# Reading a minibinder's interface with an alpha/beta hydrolase

The target is an alpha/beta hydrolase from Hyphomicrobium.

Target sequence: MATTLLVPGLDGGGEGHWLSWFEATIPDTRRMAPPDCKNLDLSEWSALVRWHLQRSEDPVWIVAHGFGCLAAVRAAVDCADRVEGALLVAPFDPDNMRLAWMLPEEPLGFPAAIVASTNDPHMRLSKAAFWAGYWSCEFVNAGRAGGIDPAAGFGPWPDGRAIFHELQRSPAAIVRQLAGREAPHLSRAI

Starting binder, the first parent: SARLRAGLYEVRVQIFDRSPNEREIEITLLSGGDVVSSRKFRFLEDNPNSPESEREAQEFIRDFLREYFDRHGIDYRFYTVEIERR

Predicted structure:
Amino acid sequence: MATTLLVPGLDGGGEGHWLSWFEATIPDTRRMAPPDCKNLDLSEWSALVRWHLQRSEDPVWIVAHGFGCLAAVRAAVDCADRVEGALLVAPFDPDNMRLAWMLPEEPLGFPAAIVASTNDPHMRLSKAAFWAGYWSCEFVNAGRAGGIDPAAGFGPWPDGRAIFHELQRSPAAIVRQLAGREAPHLSRAI
Amino acid sequence: SARLRAGLYEVRVQIFDRSPNEREIEITLLSGGDVVSSRKFRFLEDNPNSPESEREAQEFIRDFLREYFDRHGIDYRFYTVEIERR
Repeated sequence: MATTLLVPGLDGGGEGHWLSWFEATIPDTRRMAPPDCKNLDLSEWSALVRWHLQRSEDPVWIVAHGFGCLAAVRAAVDCADRVEGALLVAPFDPDNMRLAWMLPEEPLGFPAAIVASTNDPHMRLSKAAFWAGYWSCEFVNAGRAGGIDPAAGFGPWPDGRAIFHELQRSPAAIVRQLAGREAPHLSRAI
Repeated sequence: SARLRAGLYEVRVQIFDRSPNEREIEITLLSGGDVVSSRKFRFLEDNPNSPESEREAQEFIRDFLREYFDRHGIDYRFYTVEIERR
């Protein structure tokens, strides 16, 4: 019953956005407010994500969009034990942002999935697949979904919620949740 | 053929349906017979057997391999690709 931290992208994930639909339909969510100024300072954005991770009593699920995906990944480098897992929706391409040097080229240390689009203006599908390889994320091609935002028609998003639910019930996620309970008398994972 | 000797890399691609609206592409890279990388990619599609879906899958495989080889400094002219559809 972990809390879900919602990490928007540059447009804030406002009304009509699938992130707001997730907030309304998934129990126990917390939304990160993006920094006040419209800057692309990954360090500032990631510090805010890290603050949310550290103030939670228990590890949390992350659901992030666009630039927020990069902020979440950067924050998790030093806080992986605070993260149950992550759904990374339409991440921006770090190479195009000249931010790849700030991001890991290794597994994230928790279960994760990237949801990508064949016609995302900020990320080529093959590049998303490549980053998924570095981070050992599951990879989901959602088809011609644009930036997976309201402009592409993504308000209510049942398929996205289903992908998130599937990730939360994956063997890796279940094993991680059971290990986090620290119950030495449990002889086998359920 | 003689080019396969210079191609120390072999790429195995398996494409199979997981459900009516989802297929999986598994790309396995081998070097000297040992698996170097193996990745699975899920494609959510309304019509996975359409010519458009088939073209998109082939373009993805080509573009992913190009990115992988470029990033790792691998000369892709010396490898073979075998694609199996289920």

Every structure and every binding effect described here is a computed prediction; nothing has been measured.

## The binder's phenylalanines

Q: If the F60V/E67Q variant were made, would it be predicted to lose grip on the target?

A: Yes, its predicted grip loosens greatly, so the parent stays as it is. Both positions are on the binder's helix 1. In the parent, Phe60 packs against the target's Leu125, Ser126, Ala129 and Phe139, while Glu67 lies along Lys127 and Phe130, with the like-charged Asp95 nearby. The model can't place the variant with confidence. Valine is smaller and not aromatic, which may leave the Phe60 site underfilled, but the two swaps can't be separated.

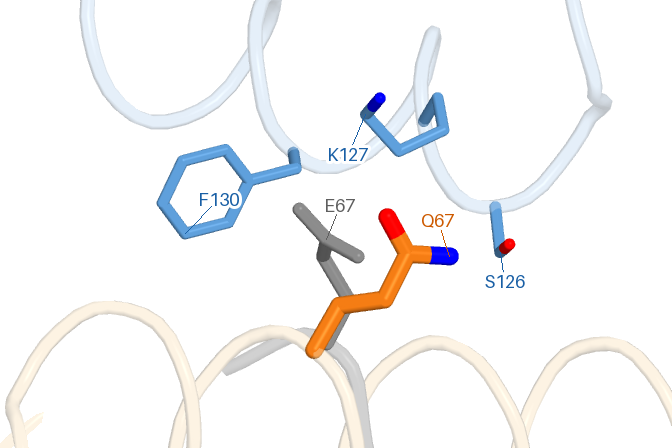
E67Q on the binder, old side chain gray and new one orange, laid onto the earlier design's pose beside the target's Ser126, Lys127 and Phe130 in blue. Here and below, any dashes link polar atoms that lie close in one sampled model; some don't hold up in repeat predictions, and the text doesn't count them.

Q: Does F41T/F43I cost us anything in predicted binding to the target?

A: Yes, a large share of the predicted binding is lost, and neither swap is kept. These neighbors sit on the binder's strand 3. Phe41 packs on the target's Ala129 and Phe139, and Phe43 on Leu125 and Asn141. No trustworthy docked position comes back for the variant. Both swaps remove an aromatic ring, and that loss of apolar surface is a likely reason.

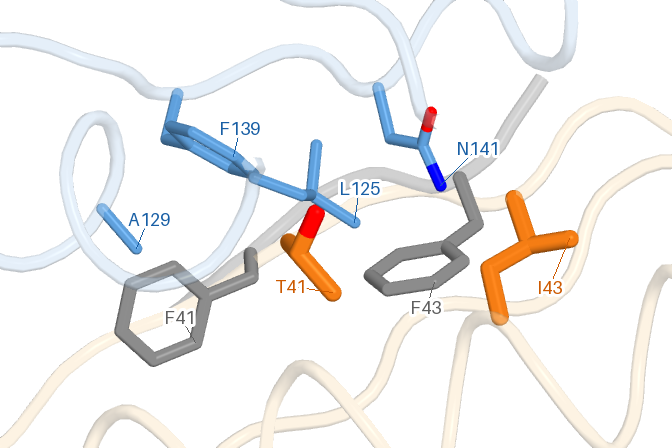
F41T and F43I laid onto the earlier design's pose, with the target's Leu125, Ala129, Phe139 and Asn141.

Q: Tell me what F41Y/F60M is predicted to do to affinity for the target.

A: It lowers it, by a wide margin, and the parent carries on unchanged. Phe41 and Phe60 meet the target at shared residues, Ala129 and Phe139, one from strand 3 and the other from helix 1. With both altered, the modelled pose is no longer reliable. Tyrosine keeps the ring but adds a polar hydroxyl, and methionine keeps apolar bulk but drops the ring. Either change could be the harmful one.

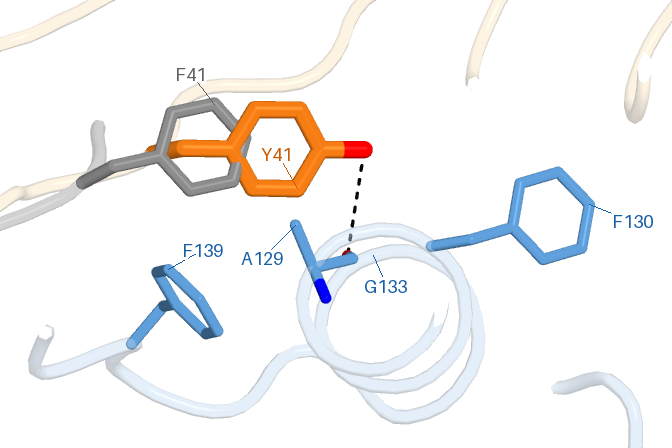
F41Y on the binder, with the target's Ala129, Phe130, Gly133 and Phe139.

Q: My supervisor asked me to check this, so I would be grateful for your help: is the R18K/F43R version predicted to be a better binder than the parent?

A: No, it is predicted to be a much poorer one, and the parent remains in place. Arg18, on strand 1, has no steady contact with the target, and lysine keeps its positive charge. Phe43 does touch the target, at Leu125 and Asn141. Suspicion therefore falls on F43R, which puts a charge where an apolar ring had packed against leucine, though no variant tests it alone.

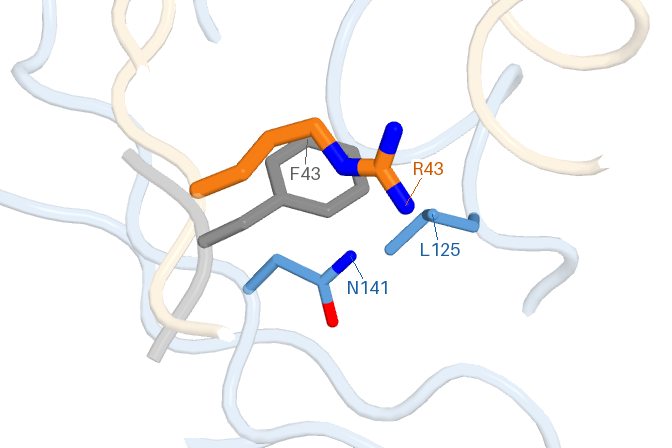
F43R on the binder, with the target's Leu125 and Asn141.

Q: Assume F60L/F64L were introduced. Is binding to the target predicted to drop?

A: Yes, it is predicted to drop sharply, and both phenylalanines stay. Phe60 covers the target's Leu125, Ser126, Ala129 and Phe139; Phe64, further along helix 1, packs only on Ala129. Leucine is apolar too, yet the model loses confidence in the pose. That hints that greasiness alone is not enough here and that the aromatic rings matter, without saying which ring matters more.

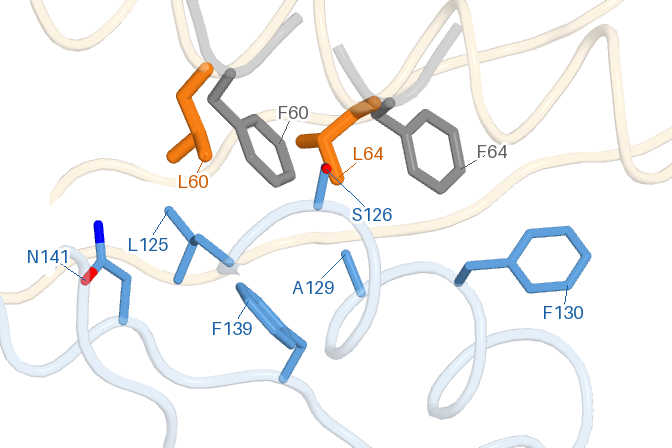
F60L and F64L laid onto the earlier design's pose, with the target's Leu125, Ser126, Ala129, Phe130, Phe139 and Asn141.

## Arginines 42 and 71

Q: Say whether R42S/R71K is predicted to hurt or help the binder's binding to the target.

A: It hurts, and badly, so both arginines are retained. On strand 3, Arg42 pairs through its backbone with the target's Phe139 and Asn141, packs on Val140 and forms a salt bridge with Glu166. On helix 1, Arg71 forms a salt bridge with Asp95 and packs on Phe130, close to the like-charged Lys127. The variant has no dependable pose. Serine has no charge to offer Glu166, a plausible cause, whereas lysine at 71 stays positive.

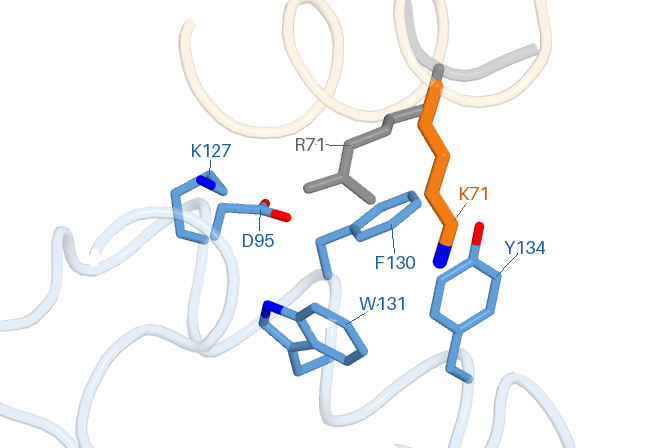
R71K laid onto the earlier design's pose, with the target's Asp95, Lys127, Phe130, Trp131 and Tyr134.

Q: If the F41V/R42H variant were made, would its grip on the target be expected to weaken?

A: Yes, the expected weakening is large, and the parent is again left alone. Phe41 brings its ring to the target's Ala129 and Phe139; Arg42 brings its positive charge to Glu166 and its backbone to the neighboring strand. The model finds no pose it trusts for the variant. Valine is smaller than phenylalanine, and histidine is a weaker source of positive charge than arginine, so either swap may contribute.

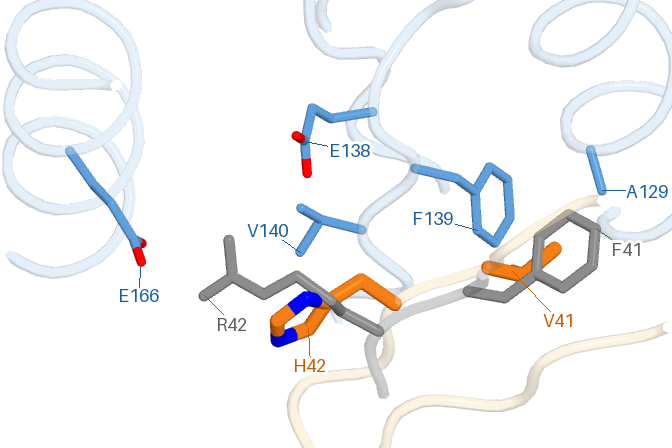
F41V and R42H laid onto the earlier design's pose, with the target's Ala129, Glu138, Phe139, Val140 and Glu166.

Q: Does F64Y/R71S cost us anything in predicted binding?

A: No, it gains predicted binding, a clear improvement, and both swaps go into the parent. Tyr64 still packs on the target's Ala129, as Phe64 did. Ser71 still touches Phe130 but gives up the salt bridge with Asp95. It also removes a positive charge from beside Lys127, and that relief may outweigh the lost bridge. The credit can't be divided between the two swaps.

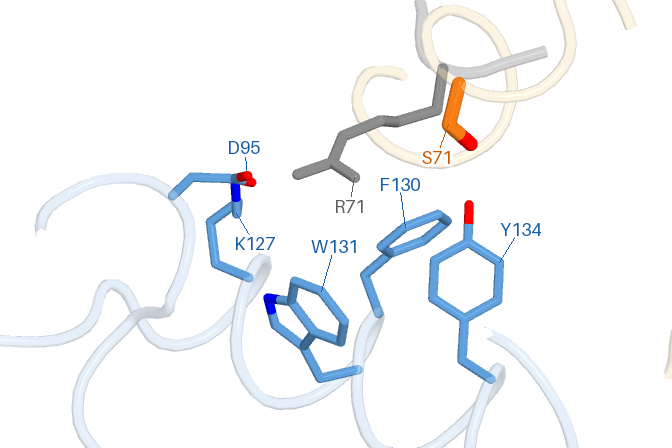
R71S on the binder, with the target's Asp95, Lys127, Phe130, Trp131 and Tyr134.

## Strand 3 and its partner on helix 1

Q: Tell me what L44A/F60Y is predicted to do to affinity for the target.

A: It lowers it heavily, so the parent keeps Leu44 and Phe60. Leu44, on strand 3, packs on the target's Val140 and pairs through its backbone with Asn141. Phe60 now rests on Leu125, Ser126 and Ala129. The variant's placement is too uncertain to read. Alanine offers little surface to Val140, and tyrosine brings a polar group to a mostly apolar site; both are possible reasons.

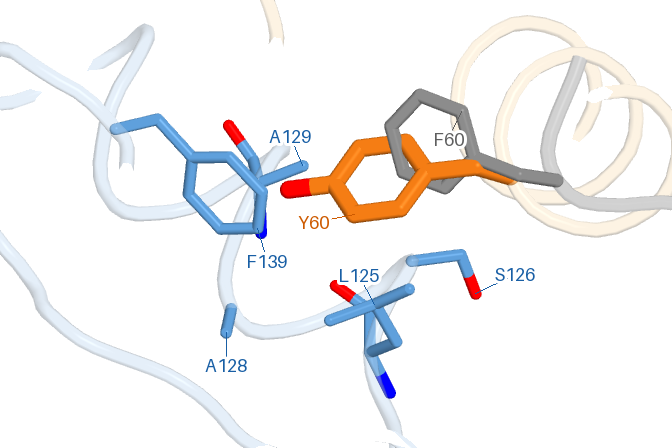
F60Y laid onto the earlier design's pose, with the target's Leu125, Ser126, Ala128, Ala129 and Phe139.

Q: A colleague would like a second opinion: is the R39M/F43I version predicted to be a better binder than the parent?

A: No, it is predicted to be a poorer one, though this time the pose survives. The swaps are dropped. Arg39, on strand 3, hydrogen-bonds to the target's backbone at Ala132 and Cys137 and packs on Gly133. Met39 only packs, on Ala132 and Gly133. Ile43 keeps Asn141 but loses Leu125. Methionine's side chain can't replace arginine's hydrogen bonds, which probably accounts for part of the loss.

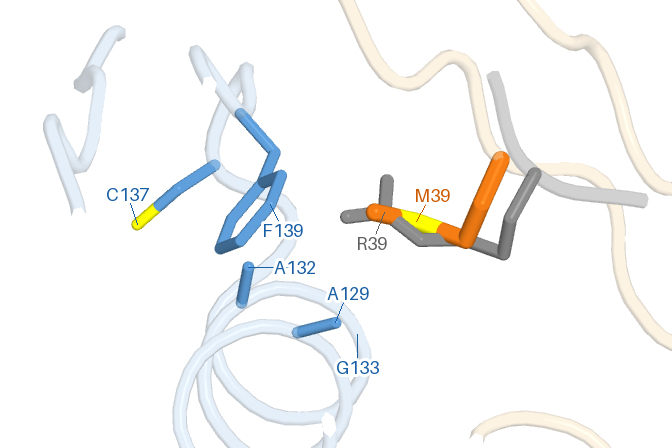
R39M on the binder, with the target's Ala129, Ala132, Gly133, Cys137 and Phe139.

Q: Assume R42Y/L44W were introduced. Is binding to the target predicted to drop?

A: Yes, a steep drop is predicted, and the parent does not change. Arg42 and Leu44 both pack on the target's Val140 and both pair with its strand through their backbones; Arg42 also reaches Glu166. The variant gives no confident arrangement. Tyrosine can't supply the positive charge that Glu166 meets in the parent, and tryptophan is much bulkier than leucine, so poor fit is a reasonable guess.

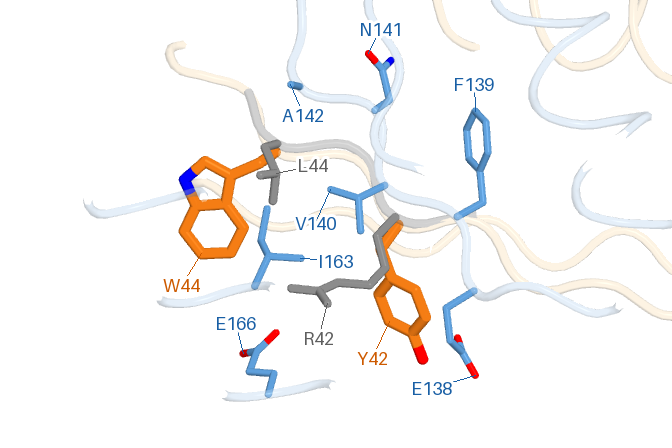
R42Y and L44W laid onto the earlier design's pose, with the target's Glu138, Phe139, Val140, Asn141, Ala142, Ile163 and Glu166.

Q: Say whether R39Q/F41P is predicted to hurt or help binding to the target.

A: It hurts severely, and Arg39 and Phe41 stay. The parent's Arg39 bonds to the target's backbone at Ala132 and Cys137, while Phe41 packs on Ala129 and Phe139. None of this can be read with confidence in the variant. Proline is the likelier culprit, since it commonly disrupts strands and also removes the ring, but glutamine's shorter, uncharged side chain may matter too.

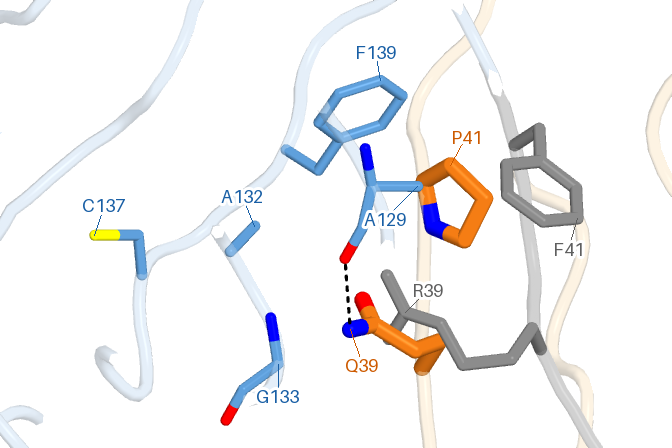
R39Q and F41P on the binder, with the target's Ala129, Ala132, Gly133, Cys137 and Phe139.

Q: If the L44I/F60P variant were made, would it be predicted to lose grip on the target?

A: Yes, its predicted grip falls away markedly, and the parent stands. Leu44 loses only its exact shape, since isoleucine is similar in size and just as apolar. Phe60 loses far more: its ring, and perhaps the helix around it, because proline tends to break helices. That makes F60P the prime suspect for the unreliable pose, though L44I is never tested by itself.

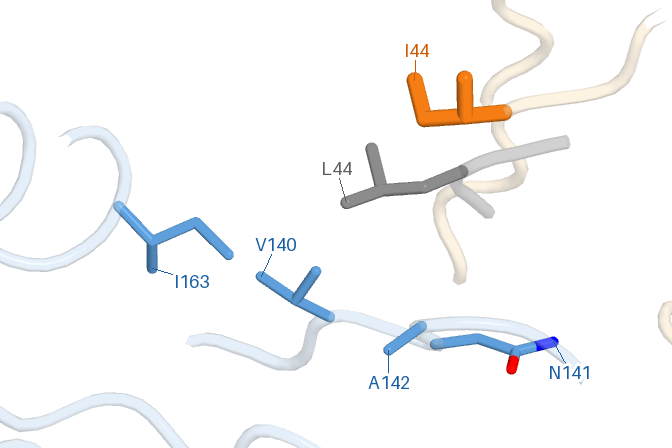
L44I laid onto the earlier design's pose, with the target's Val140, Asn141, Ala142 and Ile163.

## Further along helix 1

Q: Does Y64H/E67I cost us anything in predicted binding?

A: No real cost; predicted binding holds about level, and the parent is not replaced. His64 gives up Ala129 and makes only slight contact with the target's Ser126. Ile67 loses the salt bridge that Glu67 makes with Arg124, yet packs on Ser126 and Phe130. Elsewhere, Arg39 shifts its hydrogen bond from Cys137 to Ala129, and Phe43 and Ser71 each lose a contact. Gained apolar packing may offset the lost charge pairing.

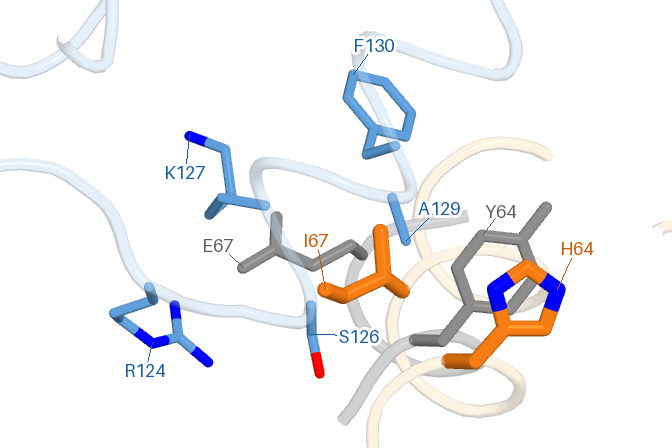
Y64H and E67I on the binder, with the target's Arg124, Ser126, Lys127, Ala129 and Phe130.

Q: Tell me what I27M/H72L is predicted to do to affinity for the target.

A: It raises it substantially, and both swaps join the parent. Yet neither position, Ile27 on strand 2 or His72 on helix 1, has a steady contact with the target before or after. Other residues shift: the binder's Glu56 gains a salt bridge with Arg144 and Tyr64 now packs on Phe130, while Arg39 loses its bond to Cys137. These modest changes don't explain so large a gain.

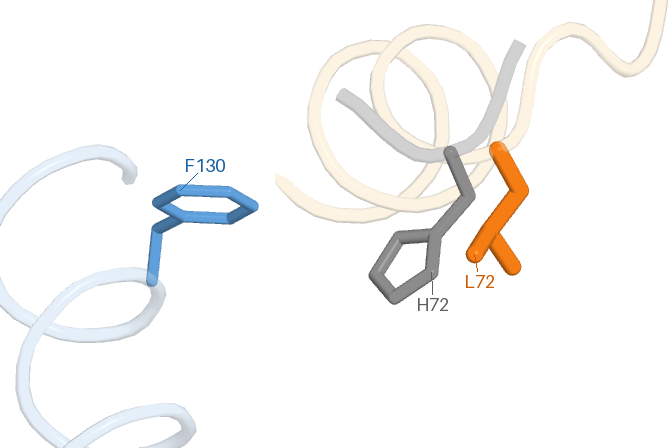
H72L on the binder, with the target's Phe130.

## The whole interface

The overall best design by prediction is this last parent, carrying F64Y/R71S/I27M/H72L relative to the start. It is predicted to bind far better than the starting binder.

Final binder: SARLRAGLYEVRVQIFDRSPNEREIEMTLLSGGDVVSSRKFRFLEDNPNSPESEREAQEFIRDYLREYFDSLGIDYRFYTVEIERR

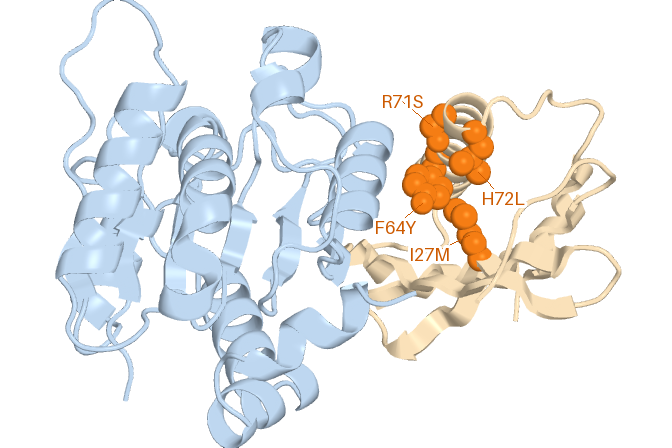
The whole final complex, target pale blue and binder pale orange, with side chains that differ from the start as orange spheres.

## What this target wants from a binder

The predictions favor an aromatic, apolar core. Phenylalanine at 41, 43 and 60 covers the target's Leu125, Ala129 and Phe139, and every variant that replaces one of them scores worse in prediction. Because each was changed alongside another residue, the cost of any single swap remains uncertain.

Beside that core, the predictions favor keeping strand 3 intact: Arg42, whose charge meets Glu166, and Leu44 against Val140. Smaller, larger and reshaped replacements at 44 all appear in losing pairs. Arg39 also looks worth keeping for its hydrogen bonds to the target's backbone.

Helix 1 is more forgiving past position 60. Tyrosine at 64 and serine at 71 appear together in an improved variant, and 67 tolerates isoleucine in one pairing. Acidic side chains suit the basic patch: in the final model, Glu56 meets Arg144 and Asp63 meets Arg124. Extra positive charge near Lys127 seems best avoided, as do prolines in the strand or helix and polar or charged swaps within the aromatic core. Finally, the gain from positions 27 and 72 is a reminder that residues without steady contacts can still matter in prediction, for reasons the contacts don't reveal.